Binding a nanobody to RsmE, one swap at a time

The target is ribosomal RNA small subunit methyltransferase E (RsmE), an enzyme that methylates 16S ribosomal RNA. The binder is a nanobody, numbered sequentially along the chain shown. Every structure and every binding outcome here is computed from models, and none has been measured.

Target sequence: MSLPVFFSTQVAEAAVGHVLTFGEDVAGHAVRVRRLGPGDELEVVDGSGTRVRGTVSSASANELGLHIASVTHTDQDQPRLVLVQALAKSDRDLQAIEAATEIGVDEVIPWAAERSIADWPAKKREKLAAKWDNVLRAASLQARRSRFPLRHDLVRGTGLTSALAETDTVYVLHEAAELKLSQALSTDSPANSSTAEESSAGEESSTPASGRIVLVVGPEGGVSDAELDALADVGAKAVLLGPTVLRSSSAGAAGLVMAQNSLGRW

Starting nanobody: DVQLVESGGGVVQPGGSLRLSCVASGYTLSRNTDGWYRQAPGKEREKVAHIGYGDRTNYADSAKGRFTISRDESKNTVYLQMNSLRPEDTAAYYCRALILNTMTYYWGQGTLVTVSS

Predicted structure:
Amino acid sequence: MSLPVFFSTQVAEAAVGHVLTFGEDVAGHAVRVRRLGPGDELEVVDGSGTRVRGTVSSASANELGLHIASVTHTDQDQPRLVLVQALAKSDRDLQAIEAATEIGVDEVIPWAAERSIADWPAKKREKLAAKWDNVLRAASLQARRSRFPLRHDLVRGTGLTSALAETDTVYVLHEAAELKLSQALSTDSPANSSTAEESSAGEESSTPASGRIVLVVGPEGGVSDAELDALADVGAKAVLLGPTVLRSSSAGAAGLVMAQNSLGRW
Amino acid sequence: DVQLVESGGGVVQPGGSLRLSCVASGYTLSRNTDGWYRQAPGKEREKVAHIGYGDRTNYADSAKGRFTISRDESKNTVYLQMNSLRPEDTAAYYCRALILNTMTYYWGQGTLVTVSS
């Protein structure tokens, strides 16, 4: 059985052999819902790469003491995987980012695409963004991730390119494309790059480790012509996932698995 | 090789009509985006109309209700039907293709439209 994982920013102060005391934020779920008590093991992560493991030393409705057995820190994998996800009704965009989080996405960008039916009106924007944050955190804890995906601010229409950098490798999923994502990833893969191969012995490569792989998933109504123009201007490639058409809620996850595989991570 | 050749420009009186043609080669019209742009002397080039995958169309506000973009795969030709022309429609009109698989733009050389009394 995997250890249960909880979230607290307090773990930055954790030291092996000491007891760290958590308030209601951890105790509420760990004690009241999970019914953990003295002698039980659990983990706490800060969402930024720190993970502690320990044994409960004391437990109450509002407080949990944890005797720290280990503290580990995990760096951000490079290249980062980014999902630009068009907003969708019926929580389909939430389903997309939940699955993406389980697959190991590093960043998500909510996108009010021109053909999206769903939107984040100004009055509700912070509430809707928080809903994404809650999904990302919950999915991260379930997947036992110590580093949660970064959620970017909402981008709109052609403005999605404001969240992209020249160093990014950008793929837009489009049903009319003929280039398969798997083929594009094989050509662009760091494992196939002469820079990656040549620097394996060098450790401190002069090549920047800053590139991201960005997947753009449009709404059910498709990416607009103006959005395609903007993506073309930043060097995006239009790609197809496979022989069947995937829903907007599934396409990102499938593309992320292909990206993880091309990087040798999966 | 992608190539685009416009024709059908000319001089017309206000309220008149013209049909522009853009003969395309080197790509499949139905899988890509084609458009018409225009540029008056001393002004920036601006979108007039696009036709993309599934023959979905989009028009600039200045063109809505007066202009119609279409294409005919069998003739490799993109059309712009311009009705109710006004003096401010006077410009060089350019055909543009966005080739989806390479995300690359190609432009025609242009055809001149003059609307004057």

The starting design sits over a patch built from a target helix (Asp225 to Asp233), a nearby loop (His174 to Glu178) and a strand edge at Lys237 and Ala238. All three CDRs take part. In CDR1, Arg31 pairs with the target's Glu178 and Thr33 rests on Asp225. In CDR2, His50 also meets Asp225, Tyr53 covers His174, Glu175 and Ala176, and Arg56 lies near the target's Arg115. CDR3 does the most: Arg96 forms a salt bridge with Asp229, Leu98, Leu100 and Met103 cover nonpolar ground, Asn101 hydrogen-bonds to Glu178, and Tyr105 reaches Asp229 and Asp233. Each design below changes the best one so far, called the reference.

Hey, Leu29Ile + Met103Leu + Tyr105Asp: good idea or bad idea for binding? Leu29, in CDR1, has no steady target contact. Met103 packs against Leu231, Ala232, Ala236, Lys237 and Ala238, while Tyr105 hydrogen-bonds to Asp233 and to the backbone of Asp229. Bad idea: predicted binding drops by a large margin, and the reference stays as it was. The model no longer finds a convincing placement for the binder. One likely contributor is Asp105, which puts a negative charge beside two target acids, but three swaps came together and the blame can't be divided.

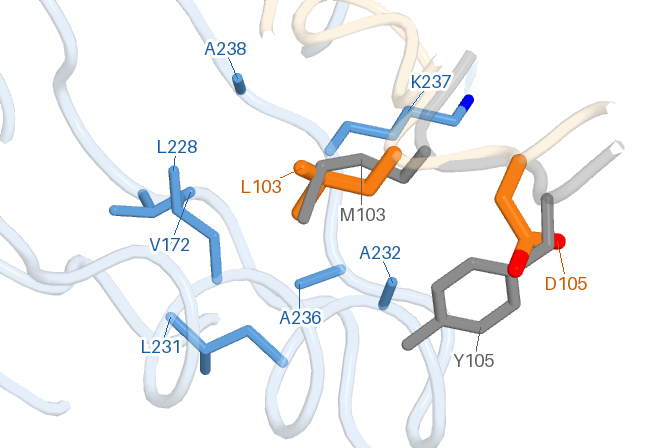
Close-up of Met103Leu + Tyr105Asp, with the old side chains in gray, the new ones in orange and target residues including Leu231, Ala232 and Lys237 in blue. Here and below, any dashes link polar atoms that lie close in one sampled model; some don't hold up in repeat predictions, and the text doesn't count them.

Would the Asn58Asp variant bind the target better or worse than the reference? Asn58 is in CDR2 and has no steady contact with the target. Better, by prediction, so Asp58 is carried forward. The new side chain makes no steady contact either, so the interface doesn't explain the gain.

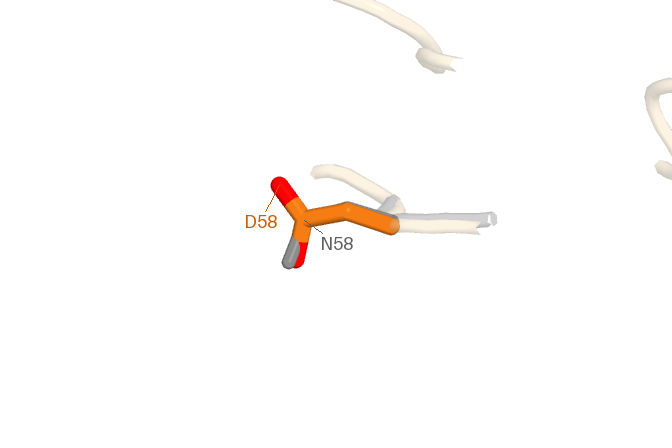
Close-up of Asn58Asp, where no target residue is close enough to be drawn.

How would you describe the impact of Leu100Thr on binding? Leu100, in CDR3, packs on a mostly nonpolar group: His174, Ala176, Ala177, Leu228 and Ala238. Negative, most likely: the design is predicted to bind worse, and Leu100 stays. Thr100 keeps the contacts with His174, Ala176 and Ala177 but loses Leu228 and Ala238. Tyr105 gains a hydrogen bond to Asp229, while Arg31 no longer packs on Glu178. Threonine is smaller and more polar than leucine, which probably makes it a poorer filler for this greasy spot.

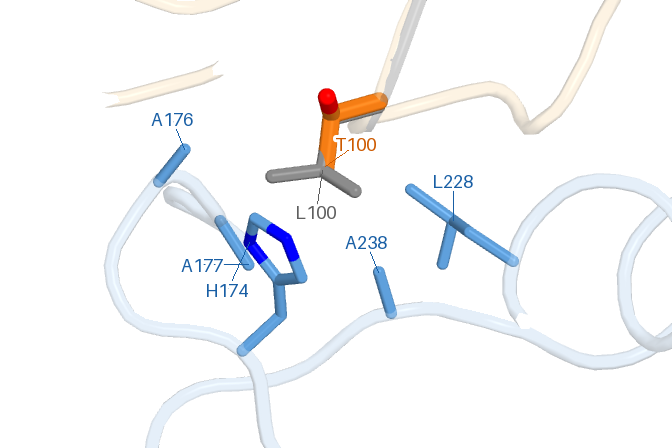
Close-up of Leu100Thr, with target residues His174, Ala176, Ala177, Leu228 and Ala238.

Classify the effect of Tyr105Arg on binding to the target as increased, decreased or unchanged. Tyr105 packs on Asp229, hydrogen-bonds to that residue's backbone, and hydrogen-bonds to Asp233. Increased, the model predicts, and Arg105 joins the reference. The arginine keeps the packing and the hydrogen bond to the backbone of Asp229, and adds salt bridges with both Asp229 and Asp233. A positive charge facing two acids is the likely reason.

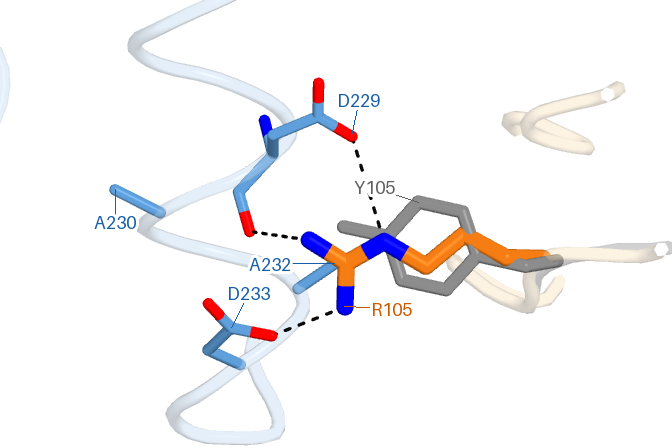
Close-up of Tyr105Arg, with target residues Asp229, Ala230, Ala232 and Asp233.

Is binding to the target worse or better with Asp55Gly? Asp55 is in CDR2 and has no steady target contact. Worse, and by a large margin in the prediction, so Asp55 is kept. Gly55 touches nothing on the target either, and the one recorded loss is elsewhere, where Met103 no longer packs on Leu228. That seems too little to account for such a fall. Glycine is more flexible than aspartate, so a less settled loop is possible, but the contacts don't show it.

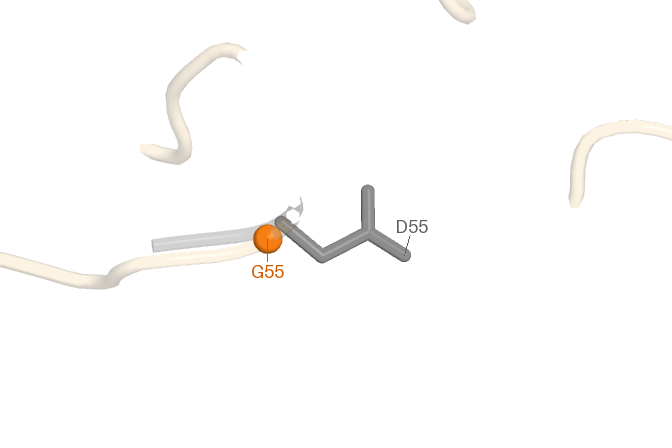
Close-up of Asp55Gly, where no target residue is close enough to be drawn.

Does Arg31Lys + Arg56Tyr + Thr104Lys leave the binding affinity of the binder intact? Arg31 forms a salt bridge with Glu178, packs on it, and hydrogen-bonds to the backbone of Ala176. Arg56 sits close to the target's Arg115, like charge near like charge. Thr104, in CDR3, has no steady contact. No, predicted affinity actually increases, and all three swaps are carried forward. Lys31 keeps only the salt bridge, Tyr56 now packs on Arg115, and Lys104 still touches nothing steadily. Replacing a repelling charge with an aromatic ring that can lie against Arg115 may well help, though the trio was never separated.

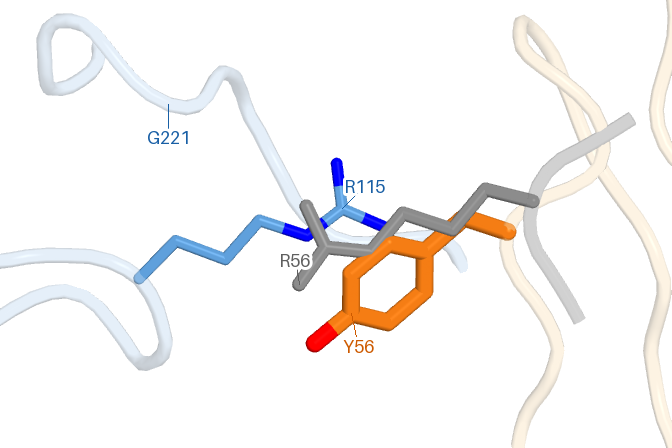
Close-up of Arg56Tyr, with target residues Arg115 and Gly221.

Hey, Tyr53Phe: good idea or bad idea for binding? Tyr53 packs on His174, Glu175 and Ala176, and also hydrogen-bonds to Glu175. Bad idea; predicted binding drops, and the reference keeps its tyrosine. Phe53 still packs on the same three residues but has no hydrogen bond to Glu175. The two side chains differ only by a hydroxyl, so losing that polar group is the likely cause.

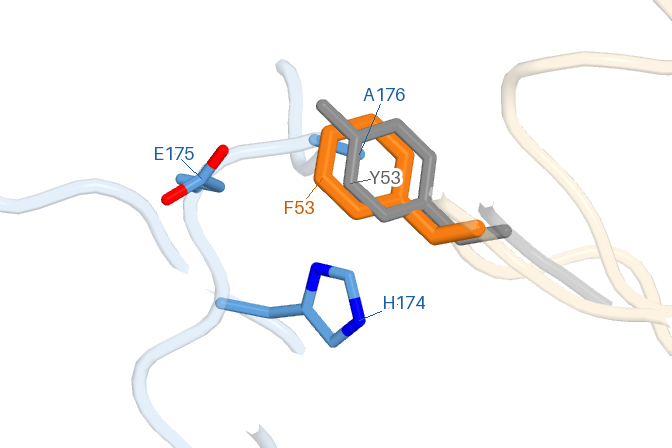
Close-up of Tyr53Phe, with target residues His174, Glu175 and Ala176.

Would the Asn101Asp variant bind the target better or worse than the reference? Asn101, in CDR3, packs on Glu178 and hydrogen-bonds to both its side chain and its backbone. Neither; the prediction comes out about the same, and the reference keeps Asn101. Asp101 retains the packing and the hydrogen bond to the backbone of Glu178, but now holds a negative charge close to that acid. The contacts it keeps may offset the repulsion.

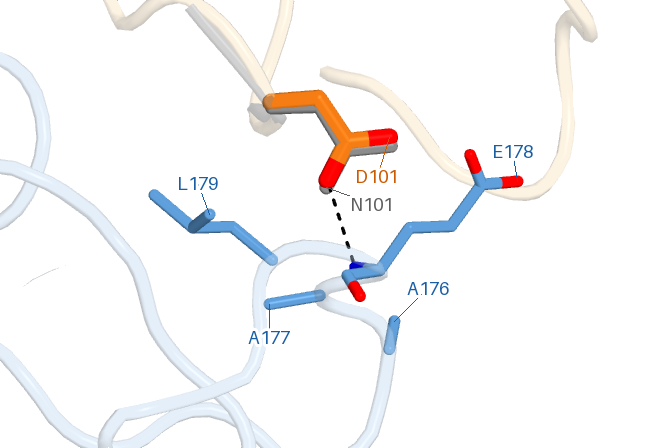
Close-up of Asn101Asp, with target residues Ala176, Ala177, Glu178 and Leu179.

How would you describe the impact of Tyr53Asn + Tyr56Trp + Met103Ile on binding? Tyr53 covers His174, Glu175 and Ala176 and hydrogen-bonds to Glu175, Tyr56 packs on Arg115, and Met103 spans Leu228, Leu231, Ala232, Ala236, Lys237 and Ala238. Negative, most likely, and strongly so: the design is predicted to bind far worse, and none of the swaps is kept. The model loses any convincing placement, so there are no new contacts to read. Asn53 gives up an aromatic ring, a plausible part of the damage, but the three effects can't be told apart.

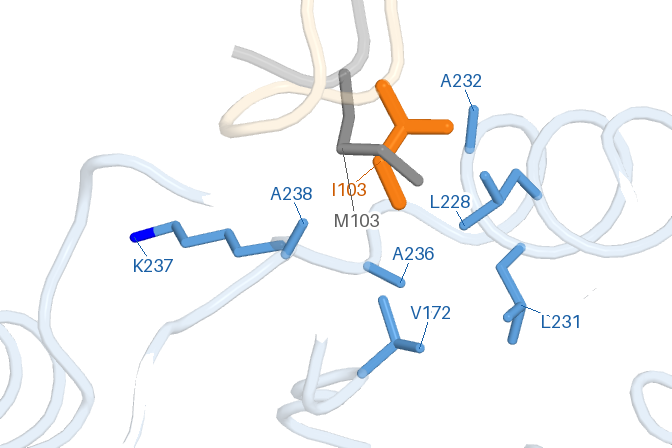
Close-up of Met103Ile, with target residues including Leu228, Leu231, Ala232 and Lys237.

Classify the effect of Met103Leu on binding to the target as increased, decreased or unchanged. Here the swap is on its own, and Met103 packs on the same six residues from Leu228 to Ala238. Decreased, with a large predicted drop, so Met103 stays. Leu103 reaches only Ala232, Ala236 and Lys237, and Leu100 loses its contact with Ala177. Leucine is nonpolar too, so the likely trouble is its shorter, branched shape, which covers less of this patch.

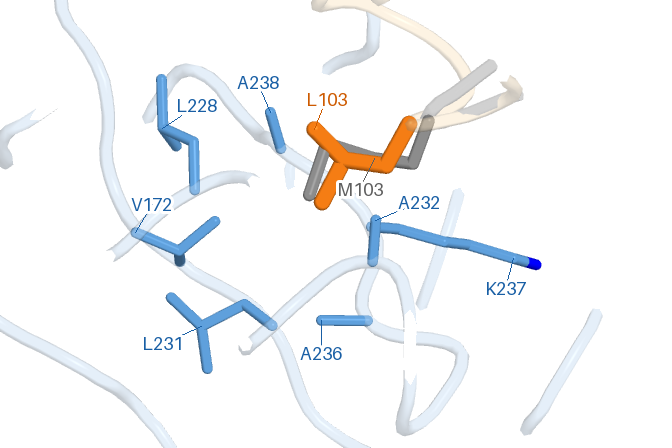
Close-up of Met103Leu, with target residues including Leu228, Leu231, Ala236 and Ala238.

Is binding to the target worse or better with Asn101Glu? Asn101 still has its packing on Glu178 and its hydrogen bonds to that residue's side chain and backbone. Worse, the model predicts, and Asn101 remains. Glu101 loses all of those contacts and leaves a negative charge near Glu178. Aspartate brought the same charge but kept the packing and one hydrogen bond, so the longer acid probably suffers from repulsion with nothing to offset it.

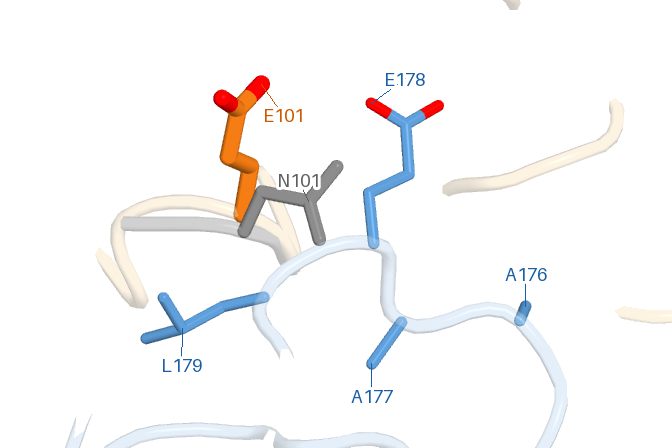
Close-up of Asn101Glu, with target residues Ala176, Ala177, Glu178 and Leu179.

Does His50Asn + Gly52Tyr leave the binding affinity of the binder intact? Both positions are in CDR2. His50 packs on Asp225, and Gly52 only grazes the same residue. No, predicted affinity drops sharply, and the reference is unchanged. No convincing placement survives. A bulky tyrosine where there was no side chain may crowd the interface, but the loss of His50 could matter as much.

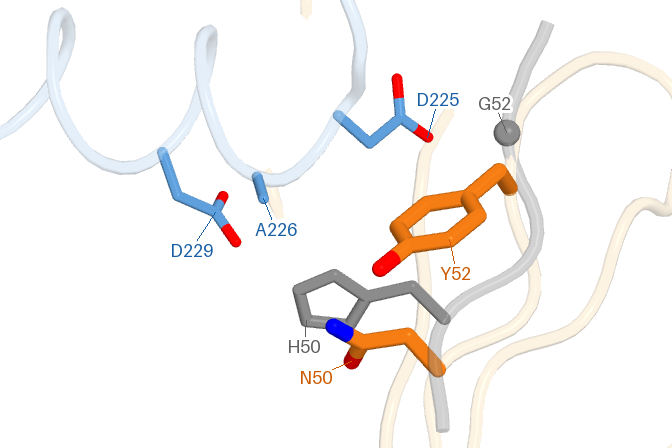
Close-up of His50Asn + Gly52Tyr, with target residues Asp225, Ala226 and Asp229.

Hey, Asp34Asn + Thr102Asp: good idea or bad idea for binding? Asp34, in CDR1, and Thr102, in CDR3, both lack steady target contacts. Good idea: affinity is predicted to rise, and both swaps join the reference. Neither new residue touches the target steadily. Oddly, Lys31 loses its salt bridge with Glu178, and Asn101 loses its hydrogen bonds to that residue. The contacts don't explain the gain.

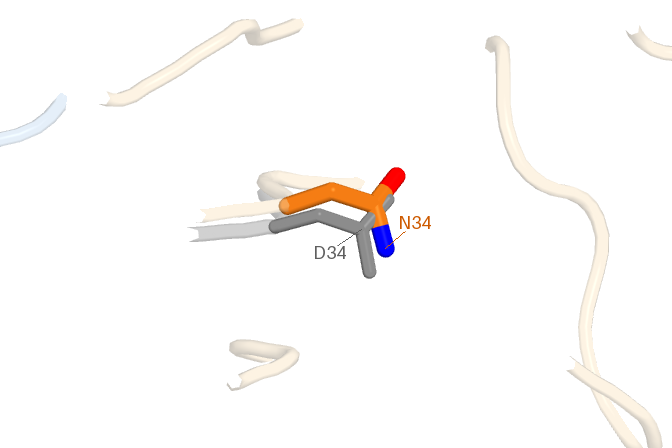
Close-up of Asp34Asn, where no target residue is close enough to be drawn.

Would the Tyr53Ala + Tyr56Asp + Arg96Val variant bind the target better or worse than the reference? Tyr53 packs on His174, Glu175 and Ala176 with a hydrogen bond to Glu175, Tyr56 packs on Arg115, and Arg96 forms a salt bridge with Asp229. Far worse than the reference, by prediction, and all three swaps are dropped. Ala53 just grazes Asp225, and Val96 has no steady contact. Asp56 does pair with Arg115, but it also sits near the like-charged Asp225. Small gains by His50, Leu98 and Asn101 don't make up the difference. Losing an aromatic ring and a salt bridge together is the likely reason, with no way to weigh each.

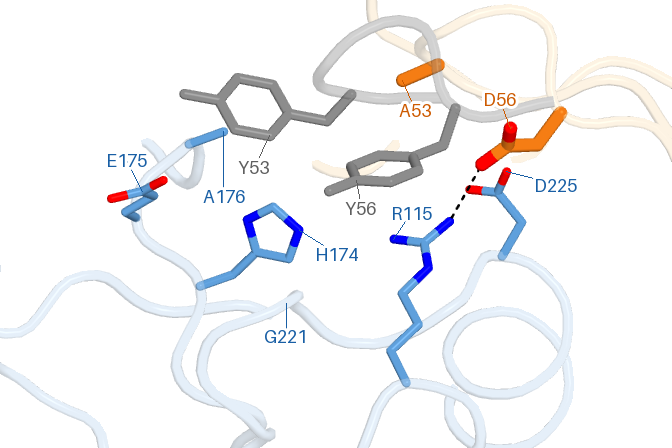
Close-up of Tyr53Ala + Tyr56Asp, with target residues including Arg115, His174, Glu175 and Asp225.

The overall best is therefore the reference that came out of Asp34Asn + Thr102Asp. It also carries Asn58Asp, Tyr105Arg, Arg31Lys, Arg56Tyr and Thr104Lys, and it is predicted to bind far better than the starting design.

Best nanobody: DVQLVESGGGVVQPGGSLRLSCVASGYTLSKNTNGWYRQAPGKEREKVAHIGYGDYTDYADSAKGRFTISRDESKNTVYLQMNSLRPEDTAAYYCRALILNDMKRYWGQGTLVTVSS

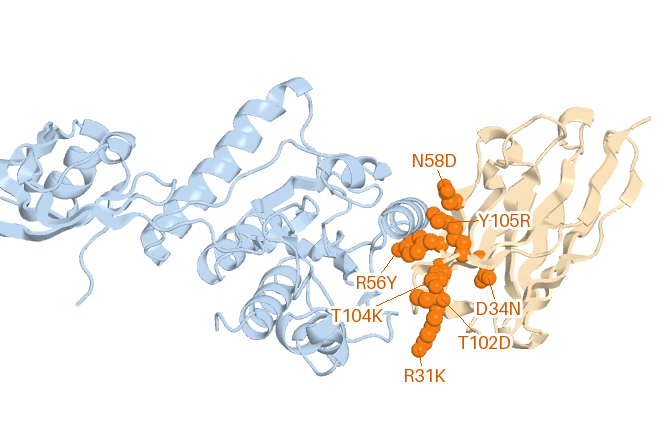
The whole complex, with the target in pale blue, the binder in pale orange and the side chains that differ from the start as orange spheres.

What does this target want from a binder? The predictions favor a CDR3 that combines grease with positive charge. Position 103 wants a long, flexible nonpolar side chain: methionine covers the patch from Leu231 to Ala238, and leucine alone falls well short. Position 100 favors leucine over the smaller, more polar threonine. Position 105 favors arginine, which can pair with Asp229 and Asp233, and an acid there looks unwise. Arg96 also pairs with Asp229 and seems worth keeping, though it was only changed alongside other residues.

In CDR2, position 53 favors tyrosine, with both its ring and its hydroxyl in use against the His174 to Ala176 loop. Tyrosine at 56 sits well against Arg115, though its own share of the gain is unproven. His50 and Thr33 both meet Asp225 in the best design; Thr33 was never varied, and His50 only together with Gly52. Near Glu178, the predictions disfavor glutamate at 101 but tolerate aspartate, and the best design manages without steady contacts to Glu178 at all.

Finally, residues that don't touch the target still count. Asp55 is best left alone, and Asp58 is favored, for reasons the contacts don't reveal.